Engineer: The target is a YbaB/EbfC family nucleoid-associated protein from Planctomycetota.

Target sequence: MFENFKLMGAVAGFLKNRDQITAAGDRIQKRLDGMRLTGRSEGDLVQVTMTGKMDVESVTISPVLASGMARGEDDRRLGEHLIAEAVNDALKKAQAAAIAVIDDEGDALGLPGLGEQLKQILPR

Starting minibinder: MSLEQELIKILLLNPSEEAVKKFEEVLKREGVPPKLQKEWTEEFKYYAKKPGAGILALAAGNQQ

This is the structural model for those sequences.
């Protein structure tokens, strides 16, 4: 027999105050889609731009780095590391932006502290 | 990690379709009767497409 009262409490929110929550959720989605967060590698050799929803919009690799990566295995591995560095930097920035947007909308609904809760839950 | 936190992670870290599958797995794990599984999954599908709203809904439900 199902008796999990914590699950019932968590799910009860899905049924409650739907219009206000839907409106806030639509604002969150629109704000995140409109954001552009740029991650950068050492020396600005790679730049990655993504939305607040973490959709990658562009990757820019300097011509010097692109030429260097063709020279040999060590230079290729360095370039691959710089690409990963830029991606991870963009992801950190996009996550922080997403947390801030959700925190703002939660505050407006009388649900304070969501930003700190999300920081504790989400990877960095 | 609480069930609320687990549901928040499911909403934030997964594409909509995968989030729904993971939610269904949670309901089965917790022994929710099949009729309620069906009803709650339909509500969750809505929030899986709008994860920000889902997080707000979960937070509102747990203010009790």
């Amino acid at each position: 027999m199902f008796e999990n009262f914590k699950l019932m409490g968590a799910v009860a929110g899905f049924l409650k105050n739907r219009d206000q929550i839907t409106a806030a959720g639509d604002r969150i989605q629109k704000r995140l889609d409109g954001m552009r967060l740029t991650g950068r590698s050492e020396g600005d050799l790679v730049q990655v731009t993504m939305t607040g929803k973490m959709d990658v919009e562009s990757v820019t690799i300097s011509p010097v780095l692109a030429s260097g990566m063709a020279r040999g295995e060590d230079d290729r591995r360095l370039g691959e590391h710089l690409i990963a560095e830029a991606v991870n930097d963009a992801l950190k920035k996009a996550q922080a932006a997403a947390i801030a947007v959700i925190d703002d909308e939660g505050d407006a609904l009388g649900l304070p502290g969501l930003g700190e809760q999300l920081k504790q839950i989400l990877p960095r | 990690m609480s069930l609320e936190q687990e549901l928040i992670k499911i909403l934030l870290l997964n594409p909509s379709e995968e989030a729904v599958k993971k939610f269904e797995e949670v309901l089965k794990r917790e022994g929710v009767p099949p009729k309620l599984q069906k009803e709650w999954t339909e509500e969750f599908k809505y929030y899986a497409k709008k994860p920000g709203a889902g997080i707000l809904a979960l937070a509102a439900g747990n203010q009790q």

Analyst: All structures and binding effects here are computed predictions, not experimental measurements.

Engineer: The starting binder is our first template. Its L27 (helix 2) rests on target L7, F44 (helix 3) on target F14, and L58 (helix 4) on target A10 and F14. Do L27→Y, F44→L and L58→M raise, lower or preserve binding?

Analyst: They lower predicted binding sharply. No reliable pose emerges, so contacts can't explain it, though reshaping the hydrophobic cover over target F14 may be costly.

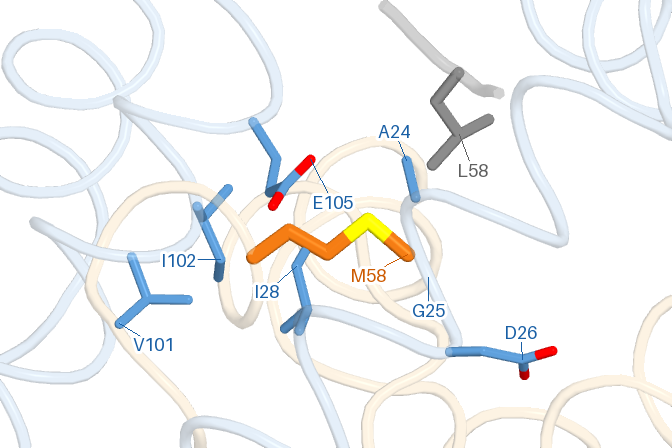
L58→M overlaid on the template's pose near target I28 and I102, with the old side chain gray, the new orange and target residues blue. Dashes in these pictures mark polar contacts in a single prediction; the discussion ignores those that don't recur across predictions.

Engineer: Binder Y47 (helix 3) contacts target F14 and hydrogen-bonds to its backbone, K49 grazes target Q29, and loop residue K50 salt-bridges target D26. Should I prioritize Y47→E, K49→R and K50→Q?

Analyst: No, predicted binding falls. The pose shifts, and R49 and Q50 make no lasting contact. E47 pairs with target R18 but sits near target D19, so repulsion and the lost aromatic contact may outweigh that bridge.

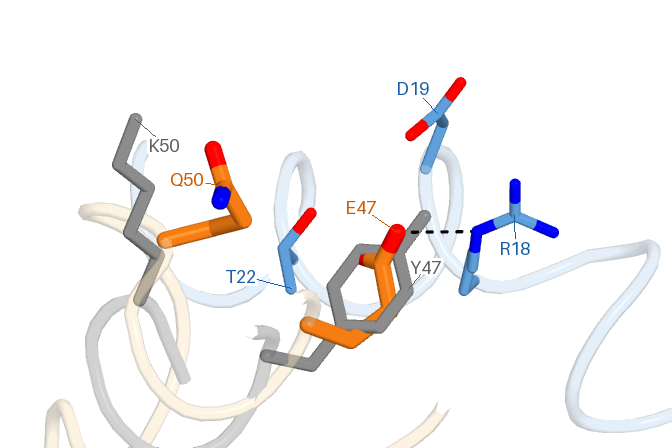
Y47→E and K50→Q near target R18, D19 and T22, with the old binder overlaid on the new pose.

Engineer: Binder W40 (helix 3) covers target F2, L7 and V11. In helix 4, A53 skims target I21 and G25, and G54 skims target F14. With only W40→R, A53→Y and G54→I, would binding stay the same?

Analyst: No, it is predicted to drop steeply, with no dependable pose. Charge on a hydrophobic patch or crowding along helix 4 could be responsible.

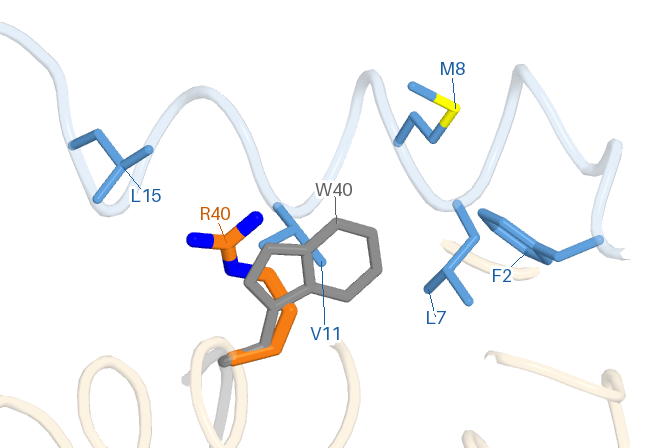
W40→R overlaid on the template's pose near target F2, L7 and V11.

Engineer: Binder E4 (helix 1) lightly touches target Q117, K49 target Q29, and N62 (helix 4) target G9 and A10. What do E4→M, K49→R and N62→Q do to binding?

Analyst: They raise predicted binding, and this becomes the template. M4 and Q62 touch only lightly and R49 has no steady contact, so the cause is unclear. Elsewhere, binder Q5 gains a hydrogen bond to target Q120, Y46 meets target R18 and A59 meets target L111, while contacts with target L122 and the F14 backbone go.

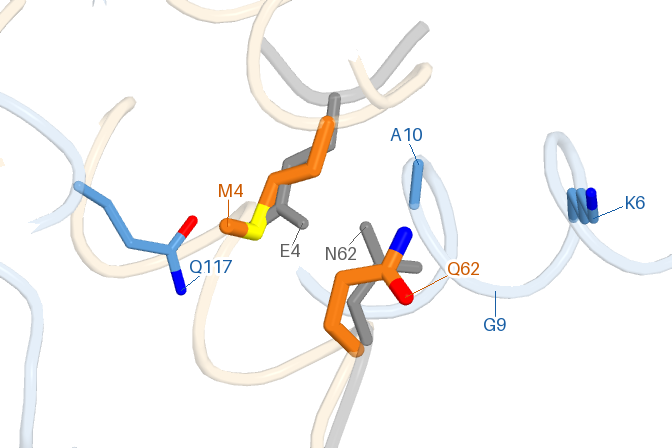
N62→Q and E4→M with target K6, G9, A10 and Q117.

Engineer: Binder F23 (helix 2) lies against target F14, Y47 against target F14 and I21, and Q62 brushes target K6, G9 and A10. Are F23→N, Y47→F and Q62→F worth prioritizing?

Analyst: No, modelled binding falls. F62 settles onto target K6, L7 and A10, but N23 loses target F14 and F47 loses target I21. Asparagine probably replaces a hydrophobic ring poorly here.

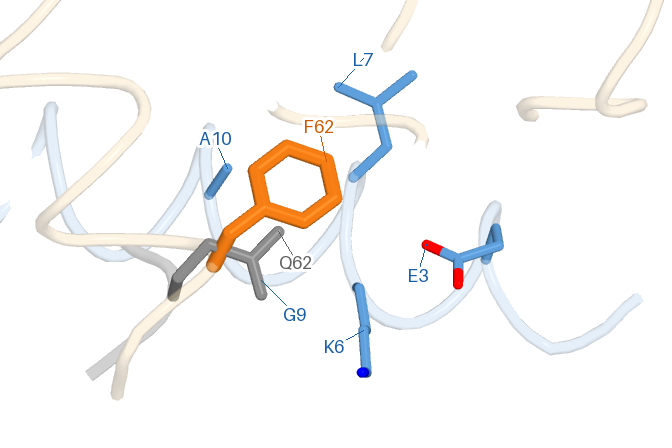
Q62→F with target K6, L7 and A10.

Engineer: Binder E30 (helix 2) hydrogen-bonds to target N4 and contacts target L7. In helix 4, A57 meets target F14, and A59 target L111 and L114. Would binding hold with just E30→D, A57→N and A59→G?

Analyst: No, a large decrease is predicted, and the pose is uncertain. Aspartate may fall short of target N4, asparagine brings polarity to a nonpolar contact, and glycine can loosen a helix.

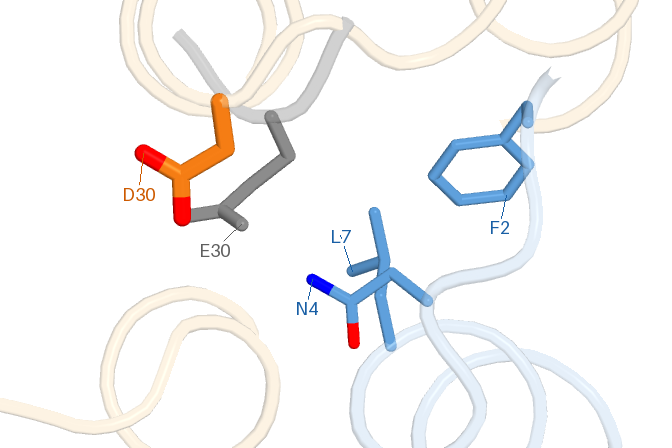
E30→D overlaid on the template's pose near target F2, N4 and L7.

Engineer: Binder L3 (helix 1) leans on target K6 and L7, F23 on target F14, and I55 (helix 4) on target I102 and L118. Which way do L3→Y, F23→L and I55→V move binding?

Analyst: Far down, in the prediction. There is no trustworthy pose to inspect, but the smaller residues at 23 and 55 might leave gaps.

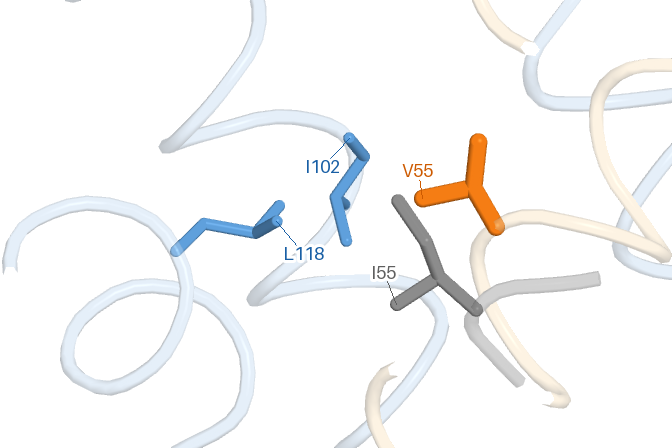
I55→V with target I102 and L118.

Engineer: Binder L3 and F23 have those same contacts, and terminal Q64 grazes target K16. Should I prioritize L3→P, F23→L and Q64→N?

Analyst: No, expected binding falls heavily, again without a clear pose. Proline may disturb helix 1. F23→L is shared with the previous design, which makes it suspect without isolating it.

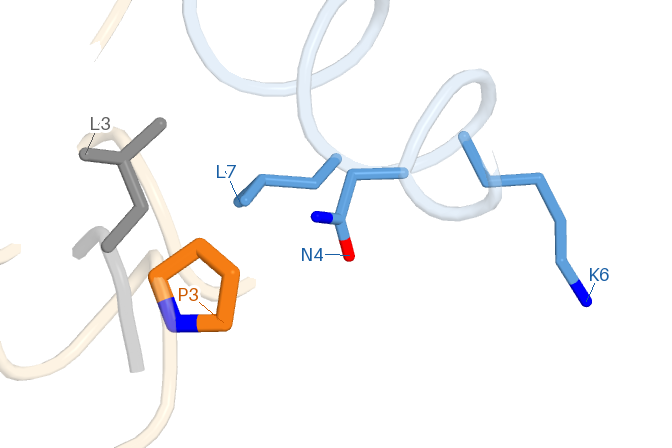
L3→P with target N4, K6 and L7.

Engineer: Binder K50 now just reaches target T22. A59 contacts target L111 and L114, and its neighbour A60 target L111. If K50→S, A59→W and A60→G were the only differences, would binding be unchanged?

Analyst: No, it is predicted to decrease. W59 spreads over target L111, G113, L114 and Q117 and hydrogen-bonds to the target P112 backbone. However, S50 and G60 touch only faintly, and binder Q5 loses its hydrogen bond. Such losses may cancel what the larger ring adds.

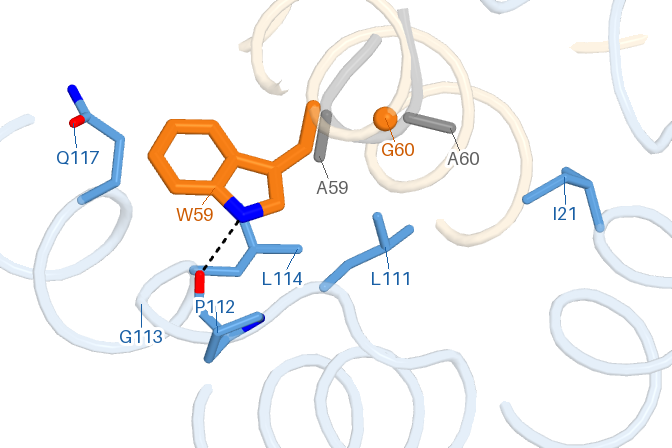
A59→W and A60→G with target L111, P112, L114 and Q117.

Engineer: Binder L3 sits on target K6 and L7, while G54 skims target F14 and L58 presses against it. Do L3→F, G54→S and L58→V raise, lower or preserve binding?

Analyst: They greatly lower computed binding, leaving no credible pose. Valine is shorter and less suited to helices than leucine, which might weaken the fit around target F14.

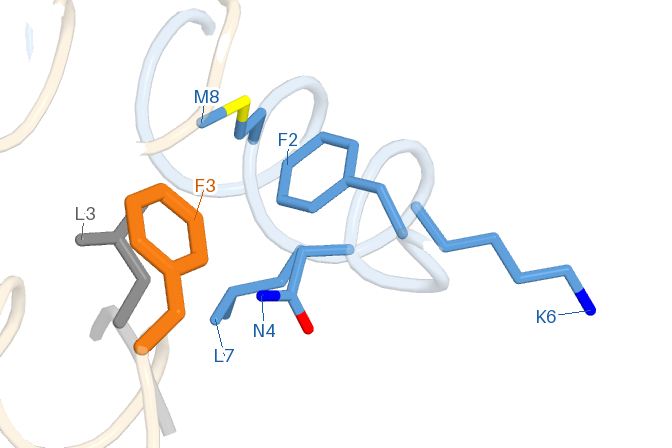
L3→F with target K6, L7 and M8.

Engineer: Binder Q5 (helix 1) hydrogen-bonds to target Q120 and contacts target I121. Y46 (helix 3) hydrogen-bonds to target T22 and contacts target R18. A59 faces target L111 and L114. Do Q5→Y, Y46→L and A59→K deserve priority?

Analyst: No, predicted binding plunges, and the pose is unresolved. Lysine between leucines is a plausible cost, as is disrupting those hydrogen bonds.

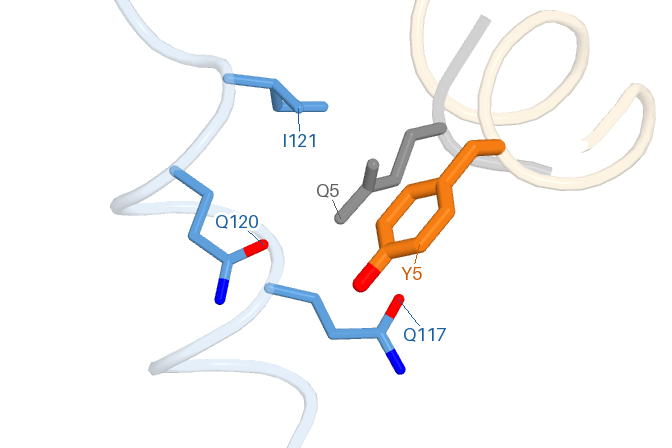
Q5→Y overlaid on the template's pose near target Q117, Q120 and I121.

Engineer: Binder W40 covers target L7, M8 and V11, K50 grazes target T22, and G52 (helix 4) grazes target I28. Would W40→Y, K50→N and G52→F leave binding the same?

Analyst: No, it is predicted to increase, making this the template. F52 nestles against target G25, I28, Q29, L32, K53 and I102. Y40 keeps target V11, N50 touches lightly, and binder I55 loses target I102 and L118. Filling that largely hydrophobic patch with a ring probably helps, though the swaps aren't separated.

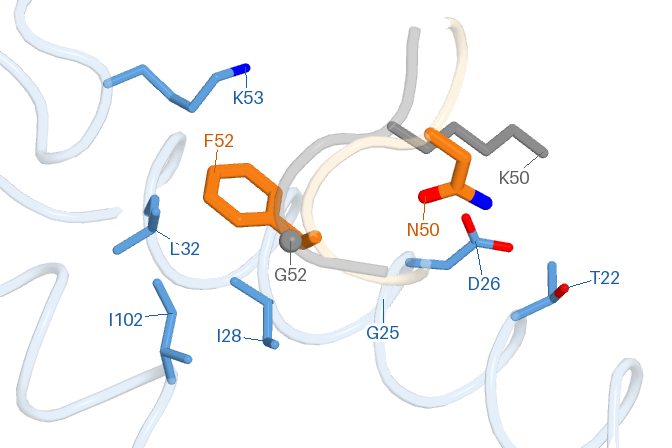
G52→F and K50→N with target T22, I28, L32 and I102.

Engineer: Binder F52 occupies that patch, M4 brushes target Q117, and K35 (helix 3) has no stable contact. How do M4→A, K35→E and F52→L affect binding?

Analyst: They lower it in the prediction. L52 keeps target I28, Q29 and I102 but loses target G25, L32 and K53, suggesting that leucine underfills the site.

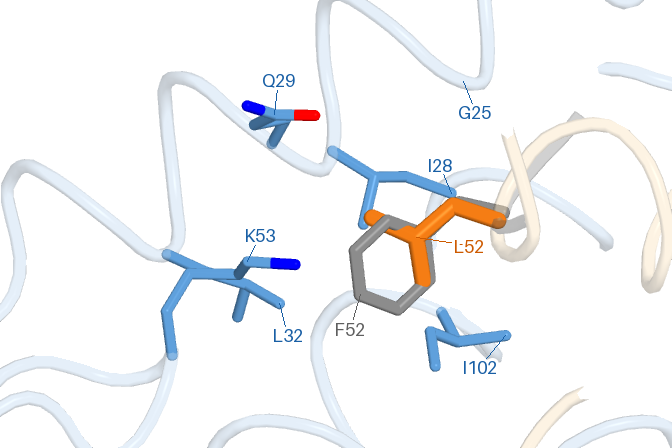
F52→L with target I28, L32, K53 and I102.

Engineer: In helix 1, binder L3 contacts target K6 and L7, and I8 target I121. E43 (helix 3) rests on target F14 and L15 and salt-bridges target R18. Should I prioritize L3→V, I8→M and E43→D?

Analyst: Yes, predicted binding rises, and this becomes the template. V3 meets target E3 and L7, M8 reaches target L114, and D43 keeps its packing without the bridge. Binder M1, M4 and E30 gain contacts with target I121, A10 and N4, respectively. Helix 1 may simply seat better.

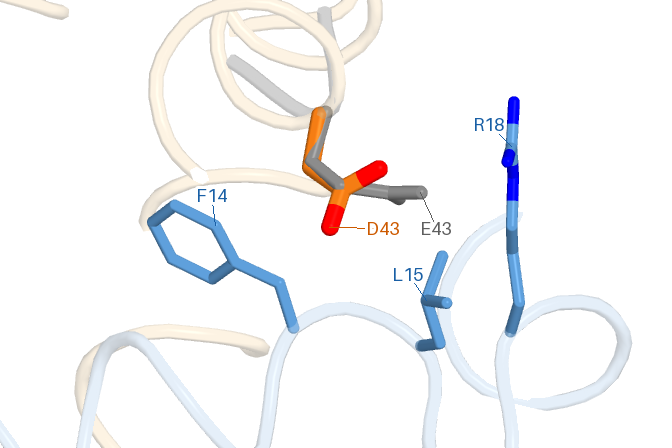
E43→D with target F14, L15 and R18.

Engineer: Binder L27 contacts target L7, loop residue V32 target M8, and Y46 target R18 and T22. With only L27→A, V32→A and Y46→F, would binding remain the same?

Analyst: Yes, it is predicted to stay about level, so the template stands. The alanines touch only lightly, and F46 keeps target R18 without the hydrogen bond to target T22. Those contacts may be dispensable, or offset by gains such as a salt bridge from binder D43 to target R18.

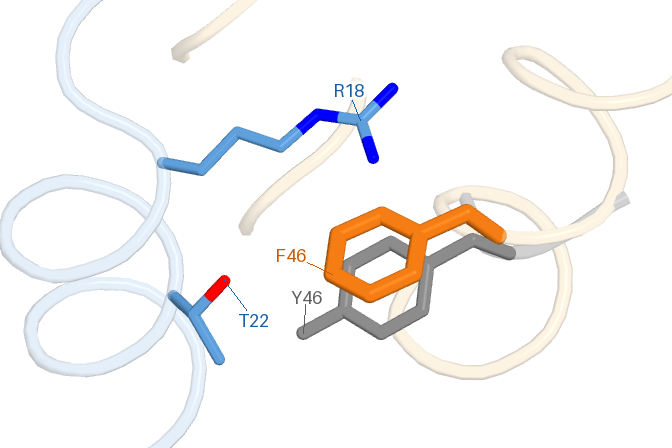
Y46→F with target R18 and T22.

Engineer: Binder L13 (helix 1) contacts target L122, F52 the patch around target I28, and A60 target L111. Do L13→E, F52→P and A60→M raise, lower or preserve binding?

Analyst: They lower predicted binding severely, with no reliable pose. Proline removes the ring and could distort helix 4, while glutamate would put charge beside a leucine.

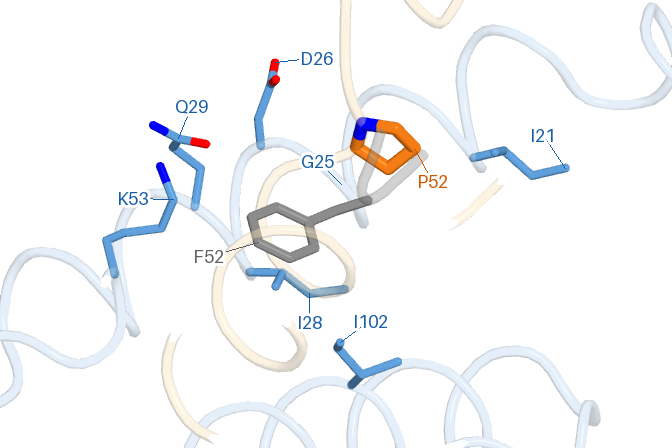
F52→P overlaid on the template's pose near target I28, Q29 and I102.

Engineer: Which design is best overall?

Analyst: The current template, carrying L3→V, E4→M, I8→M, W40→Y, E43→D, K49→R, K50→N, G52→F and N62→Q. Its predicted binding is far better than the start's, with a confidently modelled interface.

Final sequence: MSVMQELMKILLLNPSEEAVKKFEEVLKREGVPPKLQKEYTEDFKYYARNPFAGILALAAGQQQ

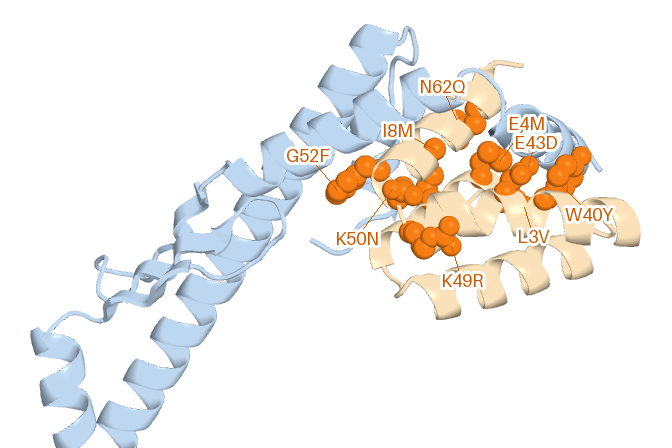
The final complex, with the target pale blue, the binder pale orange and side chains that differ from the start as orange spheres.

Engineer: What does this target want from a binder?

Analyst: The predictions favor broad hydrophobic coverage, though grouped swaps make each preference an inference. Binder F23, F44, Y47 and L58 surround target F14 with large aromatic or aliphatic side chains. Phenylalanine at binder 52 suits the patch around target I28, L32 and I102, and an aromatic at binder 40 covers target V11. Alanines at binder 53, 57, 59 and 60 fit closely against target I21, L111 and L114. Helix 1 does well with V3, M4, M8 and a hydrogen-bonding Q5, while binder 27, 32 and 46 allow some trimming.

The predictions disfavor designs that put new charges against hydrophobic patches, shrink the residues at 23, 44, 47, 52 or 58, place an aromatic at 3, or introduce proline or glycine into the binder's helices.